The target is a putative ScnA-like protein from Pseudomonadota.

Target sequence: MPLFHAGERIRVLDLGKAGHVRIPAYVRGHVGTVVQFCGVFLNPEDLAIGNAGGCVVGCYRVEFLQTDLWTDYSEYPDDTLVTEIYEHWMEPAHG

Starting binder sequence: MSSNNKIRIYLLKLIFETENGEFEGEILQLRTRPPKMDKYAIEDIKFKAKDYLIERGLSPKGVKIKEIEVYKNGKPLKKYPVIIDLN

Predicted starting complex, target first:
């Protein structure tokens, strides 16, 4: 059963991991809205270092308002960007 | 029931340039407006391009993107010649 549901507001954590992680720096610390649950996958941080024996984690499509992500955003103010966020980088956020 | 706030799927075909030649890859951007090659779209493209390479066992060091072609619903919208260094 998914930890988060569509419409739920979540904050992206900053776990401070070195190396390649599949969470863009520009979404960390920001609040977005869950769009859909994508399933469970091997933890991408383990895969990035060649460890295929890692745990599986859930993955979600999360929608962010572009003006929230970029302090100087000057394009379409209502534009959004959907990013895939793994559940260990997510925490509930109040609305 | 169309809305300007509807999330749309854009497929971006990328031409990667390396010291050993070029090859093609693809990534997705899900957003409400078509991507322009502004700095915001480029940051997302760089992130996803690095991820695309790493998933395939390739290093992003010394790799550049020399072309981006944007597609929606299987139809090309625009082709951008670029020079994007992935580090």
């Amino acid at each position: 059963m998914p930890l988060f549901h569509a419409g739920e507001r979540i904050r992206v954590l900053d776990l401070g991991k070195a190396g390649h992680v599949r969470i863009p720096a520009y979404v960390r610390g920001h609040v977005g809205t869950v769009v859909q649950f994508c399933g469970v996958f091997l933890n991408p941080e383990d895969l990035a270092i060649g460890n295929a024996g890692g745990c599986v984690v859930g993955c979600y499509r999360v929608e962010f308002l572009q003006t929230d992500l970029w302090t100087d955003y000057s394009e379409y103010p209502d534009d959004t960007l959907v990013t895939e966020i793994y559940e260990h980088w997510m925490e509930p956020a109040h609305g | 029931m169309s809305s300007n706030n509807k999330i749309r799927i854009y497929l971006l075909k990328l031409i990667f340039e390396t010291e050993n030649g070029e090859f093609e890859g693809e990534i997705l951007q899900l957003r409400t407006r078509p991507p322009k090659m502004d700095k915001y779209a480029i940051e997302d493209i760089k992130f996803k391009a690095k991820d695309y390479l790493i998933e395939r066992g390739l290093s992003p060091k010394g790799v550049k993107i020399k072309e981006i072609e944007v597609y929606k619903n299987g139809k090309p919208l625009k082709k951008y010649p670029v020079i994007i260094d992935l580090n």

All structures and binding effects here come from computation, and none has been measured.

Problem: The starting binder is the first reference. What happens with valine in place of Tyr40 and glutamate in place of Asp44? Tyr40 lies against the target's Trp70, Asp72, Tyr73 and Glu75, while Asp44 hydrogen-bonds to its Tyr26 and touches Leu81.

Solution: The modelled interface deteriorates sharply, with no reliable binding position. Valine is probably too small to replace the ring, though either edit could contribute.

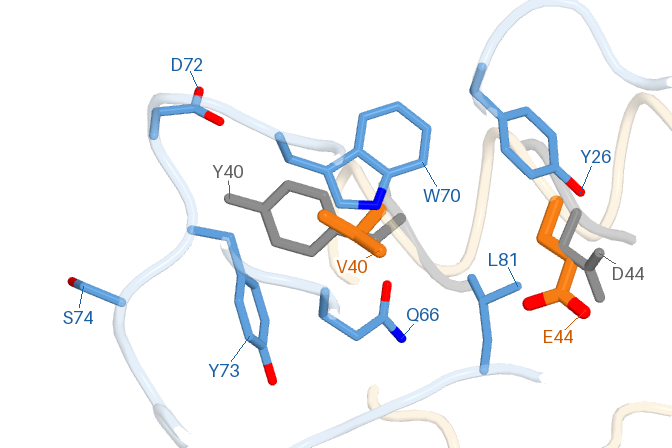
Valine at 40 and glutamate at 44 near target Trp70 and Tyr26, with old side chains gray, new ones orange and target residues blue. The close-ups each come from a single predicted structure, whose polar contacts are dashed; the text counts only contacts that most of the models share.

Problem: Lys39 forms a salt bridge with target Asp72. How does a mutant fare with glutamine in place of Lys39 and glutamate in place of Asp44?

Solution: The modelled interface deteriorates. Gln39 loses the bridge, and Glu44 touches Tyr26 without hydrogen-bonding to it. Either loss may matter.

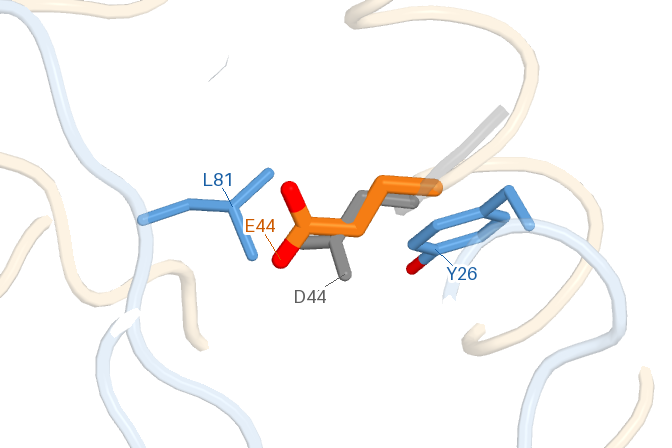
Glutamate at 44 beside target Tyr26 and Leu81.

Problem: Along the binder's helix, Phe47 covers target Arg22, Ile23 and Pro24, Lys48 grazes Val82, and Glu55 pairs with Arg22. What follows from alanine in place of Asp44, leucine in place of Phe47, glycine in place of Lys48 and aspartate in place of Glu55?

Solution: The modelled interface deteriorates. Asp55 keeps the bridge, but Ala44 hardly reaches Tyr26, and Leu47 meets only Pro24 and Tyr26. Thinner packing and a helix-loosening glycine are plausible causes.

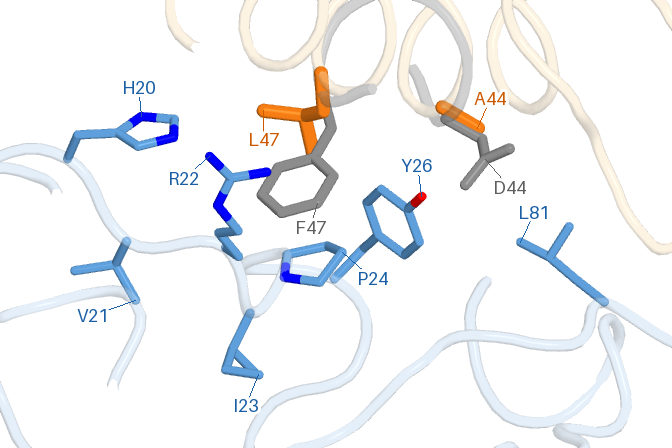
Leucine at 47 and alanine at 44 near target Pro24 and Tyr26.

Problem: Binder Lys39 and Tyr40 both contact target Asp72. What about glutamate in place of Lys39 and arginine in place of Tyr40?

Solution: Again the modelled interface deteriorates. Arg40 bridges to Asp72 and touches Trp70 and Tyr73, but lacks tyrosine's hydrogen bond to the target backbone. Glu39 loses contact, perhaps repelled by this acidic loop.

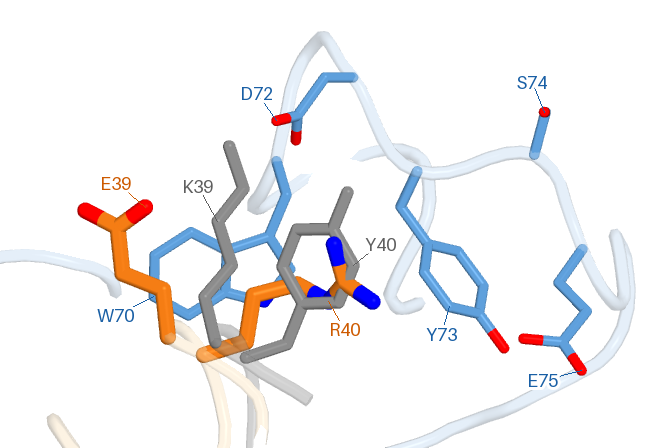
Arginine at 40 and glutamate at 39 near target Trp70 and Asp72.

Problem: Binder Leu30 touches target Arg61 and Val82, pairing backbones with the latter. Asp38 sits near the like-charged target Glu75, and Lys75 has no lasting contact. What comes of tyrosine in place of Leu30, valine in place of Asp38, arginine in place of Tyr40 and isoleucine in place of Lys75?

Solution: The modelled interface deteriorates badly, and placement becomes uncertain. Arg40 still allowed docking earlier, so the other edits probably contribute, perhaps through tyrosine crowding the strand.

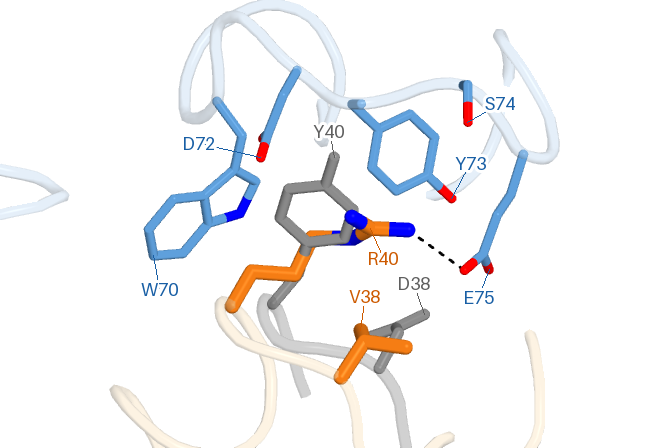
Arginine at 40 and valine at 38 near target Asp72 and Glu75.

Problem: Asp44 hydrogen-bonds to target Tyr26, and Glu55 bridges to Arg22. How do histidine in place of Asp44 and valine in place of Glu55 compare?

Solution: The modelled interface holds about level, so the reference stays. His44 keeps the hydrogen bond and rests against Tyr26 and Leu81. Val55 merely touches Arg22, suggesting that this bridge is dispensable or its loss is offset.

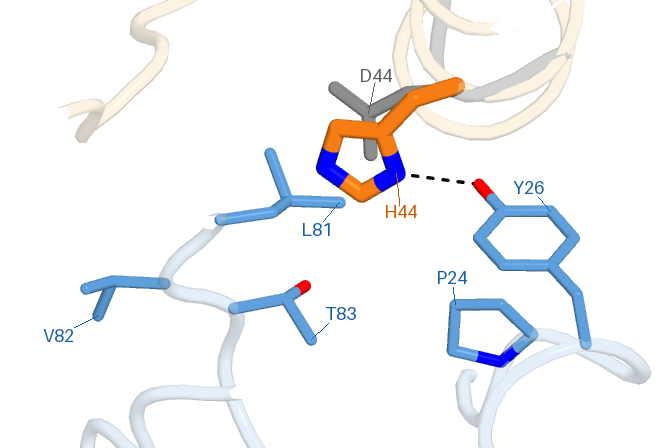
Histidine at 44 beside target Tyr26 and Leu81.

Problem: Ile7 touches target Val35, Glu63 and Val82, Arg31 bridges to Asp79, and Glu43 meets Tyr26 and Trp70. What results from glycine in place of Ile7, proline in place of Leu30, tyrosine in place of Arg31 and alanine in place of Glu43?

Solution: No dependable arrangement emerges, and the modelled interface deteriorates greatly. Proline lacks the amide hydrogen used in strand pairing, and glycine and alanine remove packing, so several causes are possible.

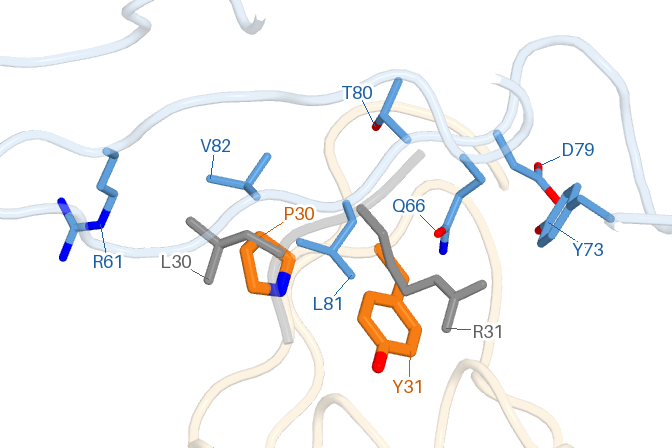
Proline at 30 and tyrosine at 31 near target Asp79 and Val82.

Problem: Leu30, Tyr40 and Phe47 each cover a different patch of the target. What about tyrosine in place of Leu30, isoleucine in place of Asp38, arginine in place of Tyr40 and asparagine in place of Phe47?

Solution: The modelled interface deteriorates steeply, without a credible pose. Disturbing all three patches likely outweighs any relief of repulsion at Asp38.

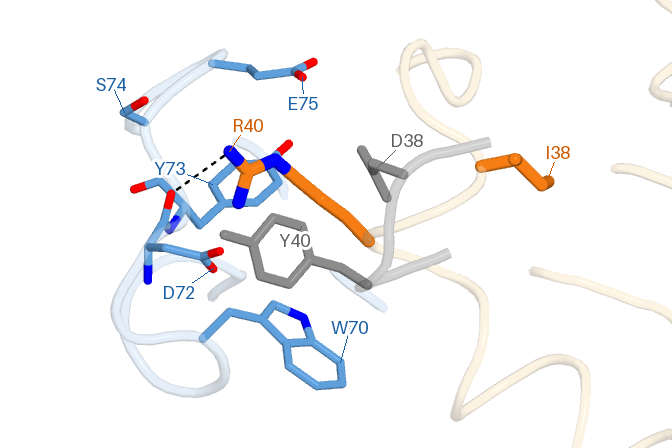
Arginine at 40 and isoleucine at 38 near target Asp72 and Glu75.

Problem: Ile54 rests on target His20. How does a mutant fare with proline in place of Leu30, arginine in place of Tyr40, glutamate in place of Phe47 and glutamate in place of Ile54?

Solution: The binder cannot be placed reliably, and the modelled interface deteriorates severely. Charges probably substitute poorly for the lost packing, and proline may disrupt the strand.

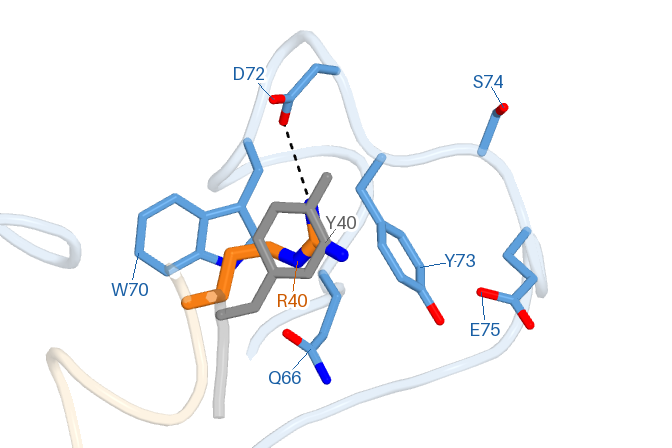
Arginine at 40 near target Trp70, Asp72 and Tyr73.

Problem: Arg33 contacts target Tyr76, Asp78 and Asp79, while Asp51 engages His20 and Arg22. What follows from lysine in place of Arg31, lysine in place of Arg33, glutamate in place of Phe47 and glutamate in place of Asp51?

Solution: The modelled interface deteriorates sharply, leaving the pose in doubt. Three edits preserve charge, which makes the loss of Phe47's ring the leading suspect, though it is not isolated.

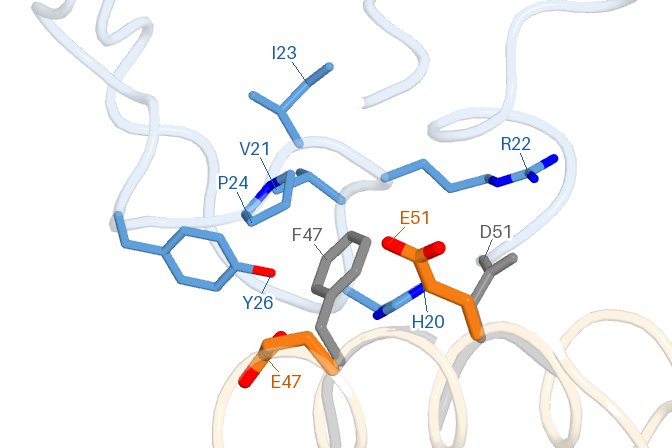
Glutamates at 47 and 51 near target His20, Arg22 and Pro24.

Problem: Arg33 and Asp51 form salt bridges, while Tyr40 and Glu43 both touch target Trp70. What about leucine in place of Arg33, methionine in place of Tyr40, proline in place of Glu43 and serine in place of Asp51?

Solution: The modelled interface deteriorates greatly, with no trustworthy docking. Proline may distort the helix just as two bridging charges disappear.

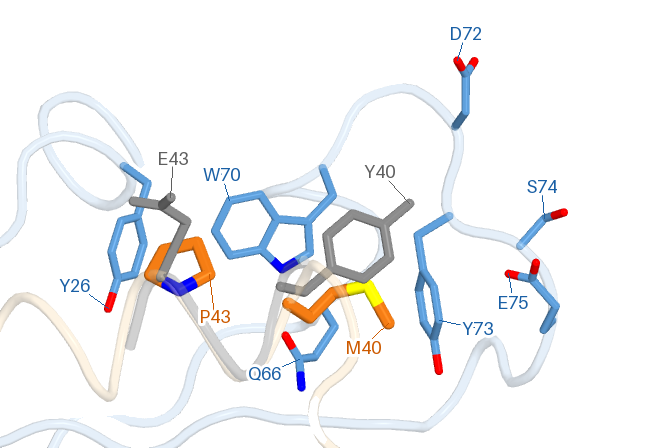
Methionine at 40 and proline at 43 near target Tyr26 and Trp70.

Problem: Leu30 lies against target Arg61 and Val82, and Asp44 against Tyr26 and Leu81. What happens with isoleucine in place of Leu30 and glutamine in place of Asp44?

Solution: The modelled interface improves, and this mutant becomes the reference. Ile30 keeps leucine's contacts, while Gln44 packs against Tyr26 and Leu81 and hydrogen-bonds to target Gln66. Binder Thr32 also gains a backbone bond to Thr80. Isoleucine's preference for strands and glutamine's neutral reach may both help.

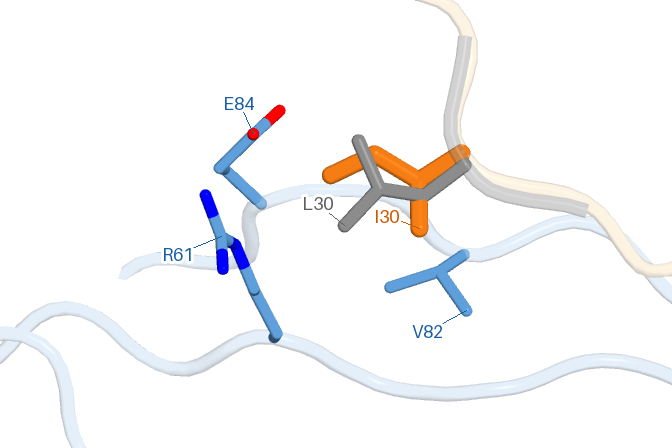
Isoleucine at 30 beside target Arg61 and Val82.

Problem: Tyr40 now hydrogen-bonds to the backbone of target Asp72 and Tyr73, and Gln44 to Gln66. What comes of lysine in place of Tyr40 and tyrosine in place of Gln44?

Solution: The modelled interface deteriorates badly, and the pose is unresolved. Lysine probably cannot reproduce the ring's fit, and tyrosine may be too bulky at 44.

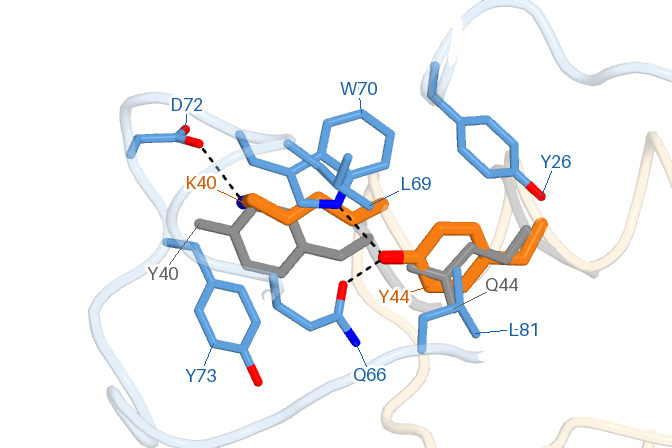
Lysine at 40 and tyrosine at 44 near target Trp70 and Tyr26.

Problem: Arg31 bridges to target Asp79 and touches Leu81. How does glutamine in place of Arg31 fare?

Solution: The modelled interface improves, giving a new reference. Gln31 keeps the Leu81 contact without the bridge, and binder Thr32 settles against Asp79. Since Arg33 also pairs with Asp79, a second positive charge may have been redundant.

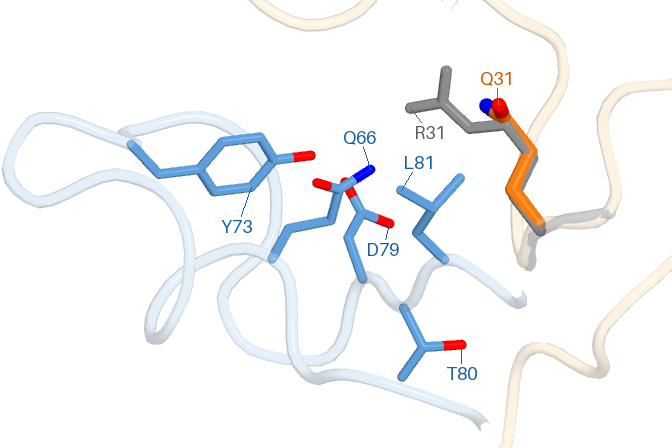
Glutamine at 31 near target Asp79 and Leu81.

Problem: Glu55 pairs with target Arg22, whereas binder Arg8, Pro76 and Pro81 make no lasting contact. What results from lysine in place of Arg8, aspartate in place of Glu55, phenylalanine in place of Pro76 and lysine in place of Pro81?

Solution: The modelled interface improves, and all four edits join the reference. Asp55 keeps the bridge, the other three stay clear of the target, and Tyr40 gains a hydrogen bond to the backbone of Ser74. These contacts do not reveal which edit helps.

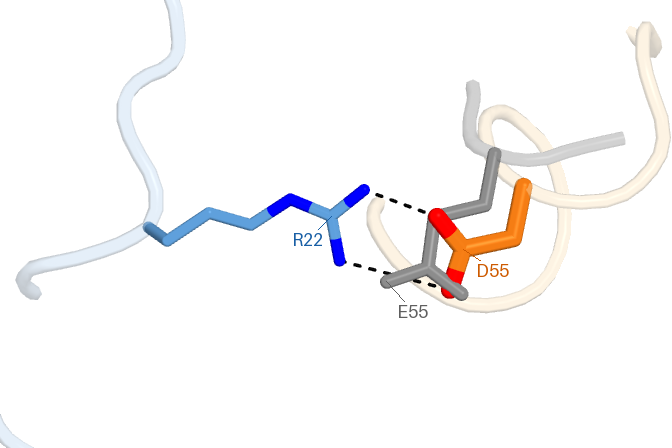
Aspartate at 55 beside target Arg22.

Problem: Arg33 rests on target Tyr76 and bridges to both Asp78 and Asp79. What about tyrosine in place of Arg33?

Solution: This single edit makes the modelled interface deteriorate severely. Tyr33 touches all three residues and hydrogen-bonds to Asp78, but both bridges vanish. The paired aspartates appear to need a positive partner.

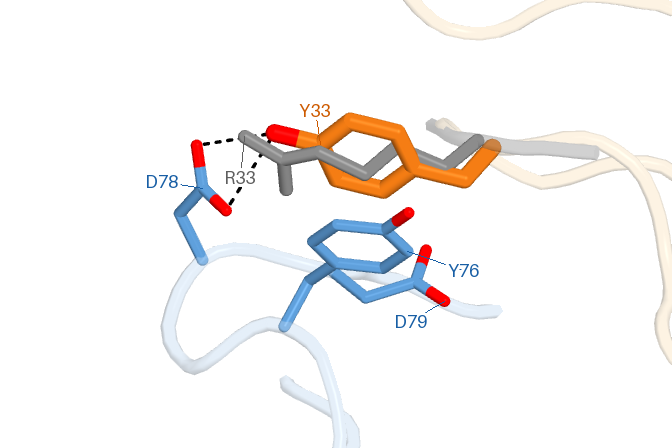
Tyrosine at 33 near target Tyr76, Asp78 and Asp79.

Problem: Asn5 grazes target Asp78 and Asp79, Ile7 touches Glu63 and Val82, Lys36 bridges to Glu75, and Lys39 to Asp72. What follows from leucine in place of Asn5, leucine in place of Ile7, glutamate in place of Lys36 and arginine in place of Lys39?

Solution: The modelled interface is essentially unchanged, and the reference stands. Arg39 keeps its bridge, Leu7 only brushes the target, and Leu5 and Glu36 lose contact. Those three positions seem fairly tolerant.

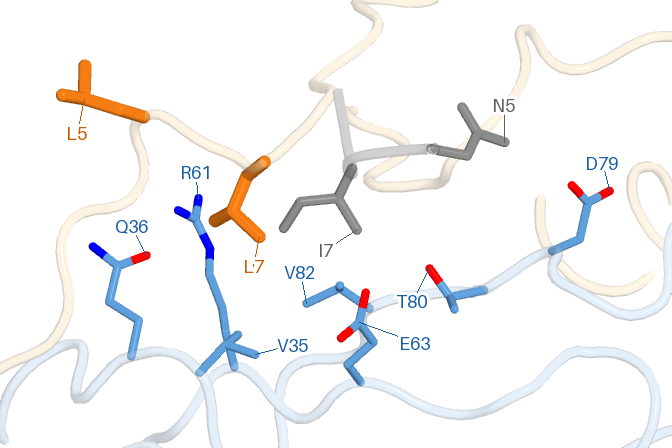
Leucines at 5 and 7 near target Glu63, Asp79 and Val82.

Problem: Asn5 and Lys36 both face the target's acidic loop. What happens with glutamate in place of Asn5 and leucine in place of Lys36?

Solution: The modelled interface deteriorates sharply and the binder shifts. Neither new residue holds a contact, and Ile30 leaves target Arg61. Losing the Lys36 bridge was tolerated before, so repulsion of Glu5 by Asp78 and Asp79 is a plausible cause.

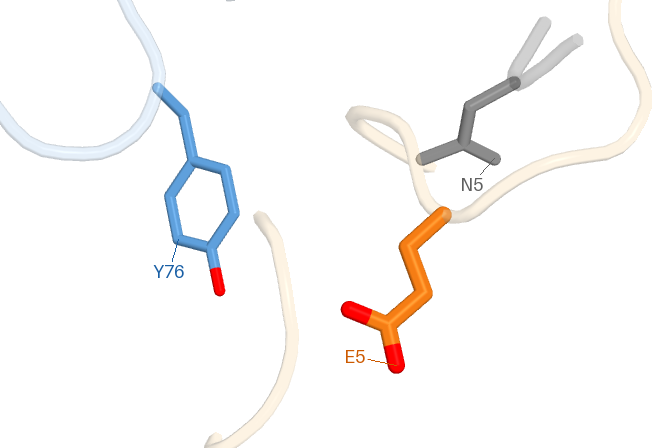
Glutamate at 5 with target Tyr76.

The best design combines Lys8, Ile30, Gln31, Gln44, Asp55, Phe76 and Lys81. Its modelled interface is confidently placed and improves greatly on the start.

Final binder sequence: MSSNNKIKIYLLKLIFETENGEFEGEILQIQTRPPKMDKYAIEQIKFKAKDYLIDRGLSPKGVKIKEIEVYKNGKFLKKYKVIIDLN

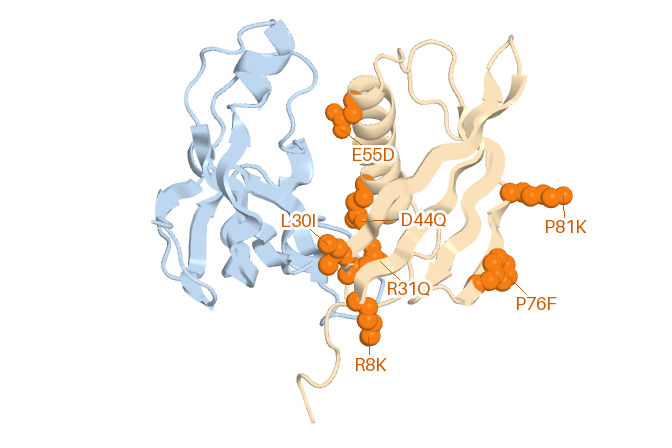
The final complex, with the target pale blue, the binder pale orange and side chains that differ from the start as orange spheres.

For this target, the predictions favor arginine at binder position 33 against Asp78 and Asp79, a positive side chain at 39 facing Asp72, and tyrosine at 40 against Trp70 and Tyr73. The binder's strand is best served by isoleucine at 30 beside Val82, neutral glutamine at 31 and the retained Thr32 pairing with Thr80. Along the helix, they favor glutamine at 44 between Tyr26, Gln66 and Leu81, phenylalanine at 47 over Arg22 to Pro24, and aspartates at 51 and 55 facing Arg22.

They disfavor losing the charge at 33 and, on evidence from combined edits only, replacing the rings at 40 or 47, putting tyrosine at 30 or 44, introducing proline at 30 or 43, or adding acid at 5 or 39.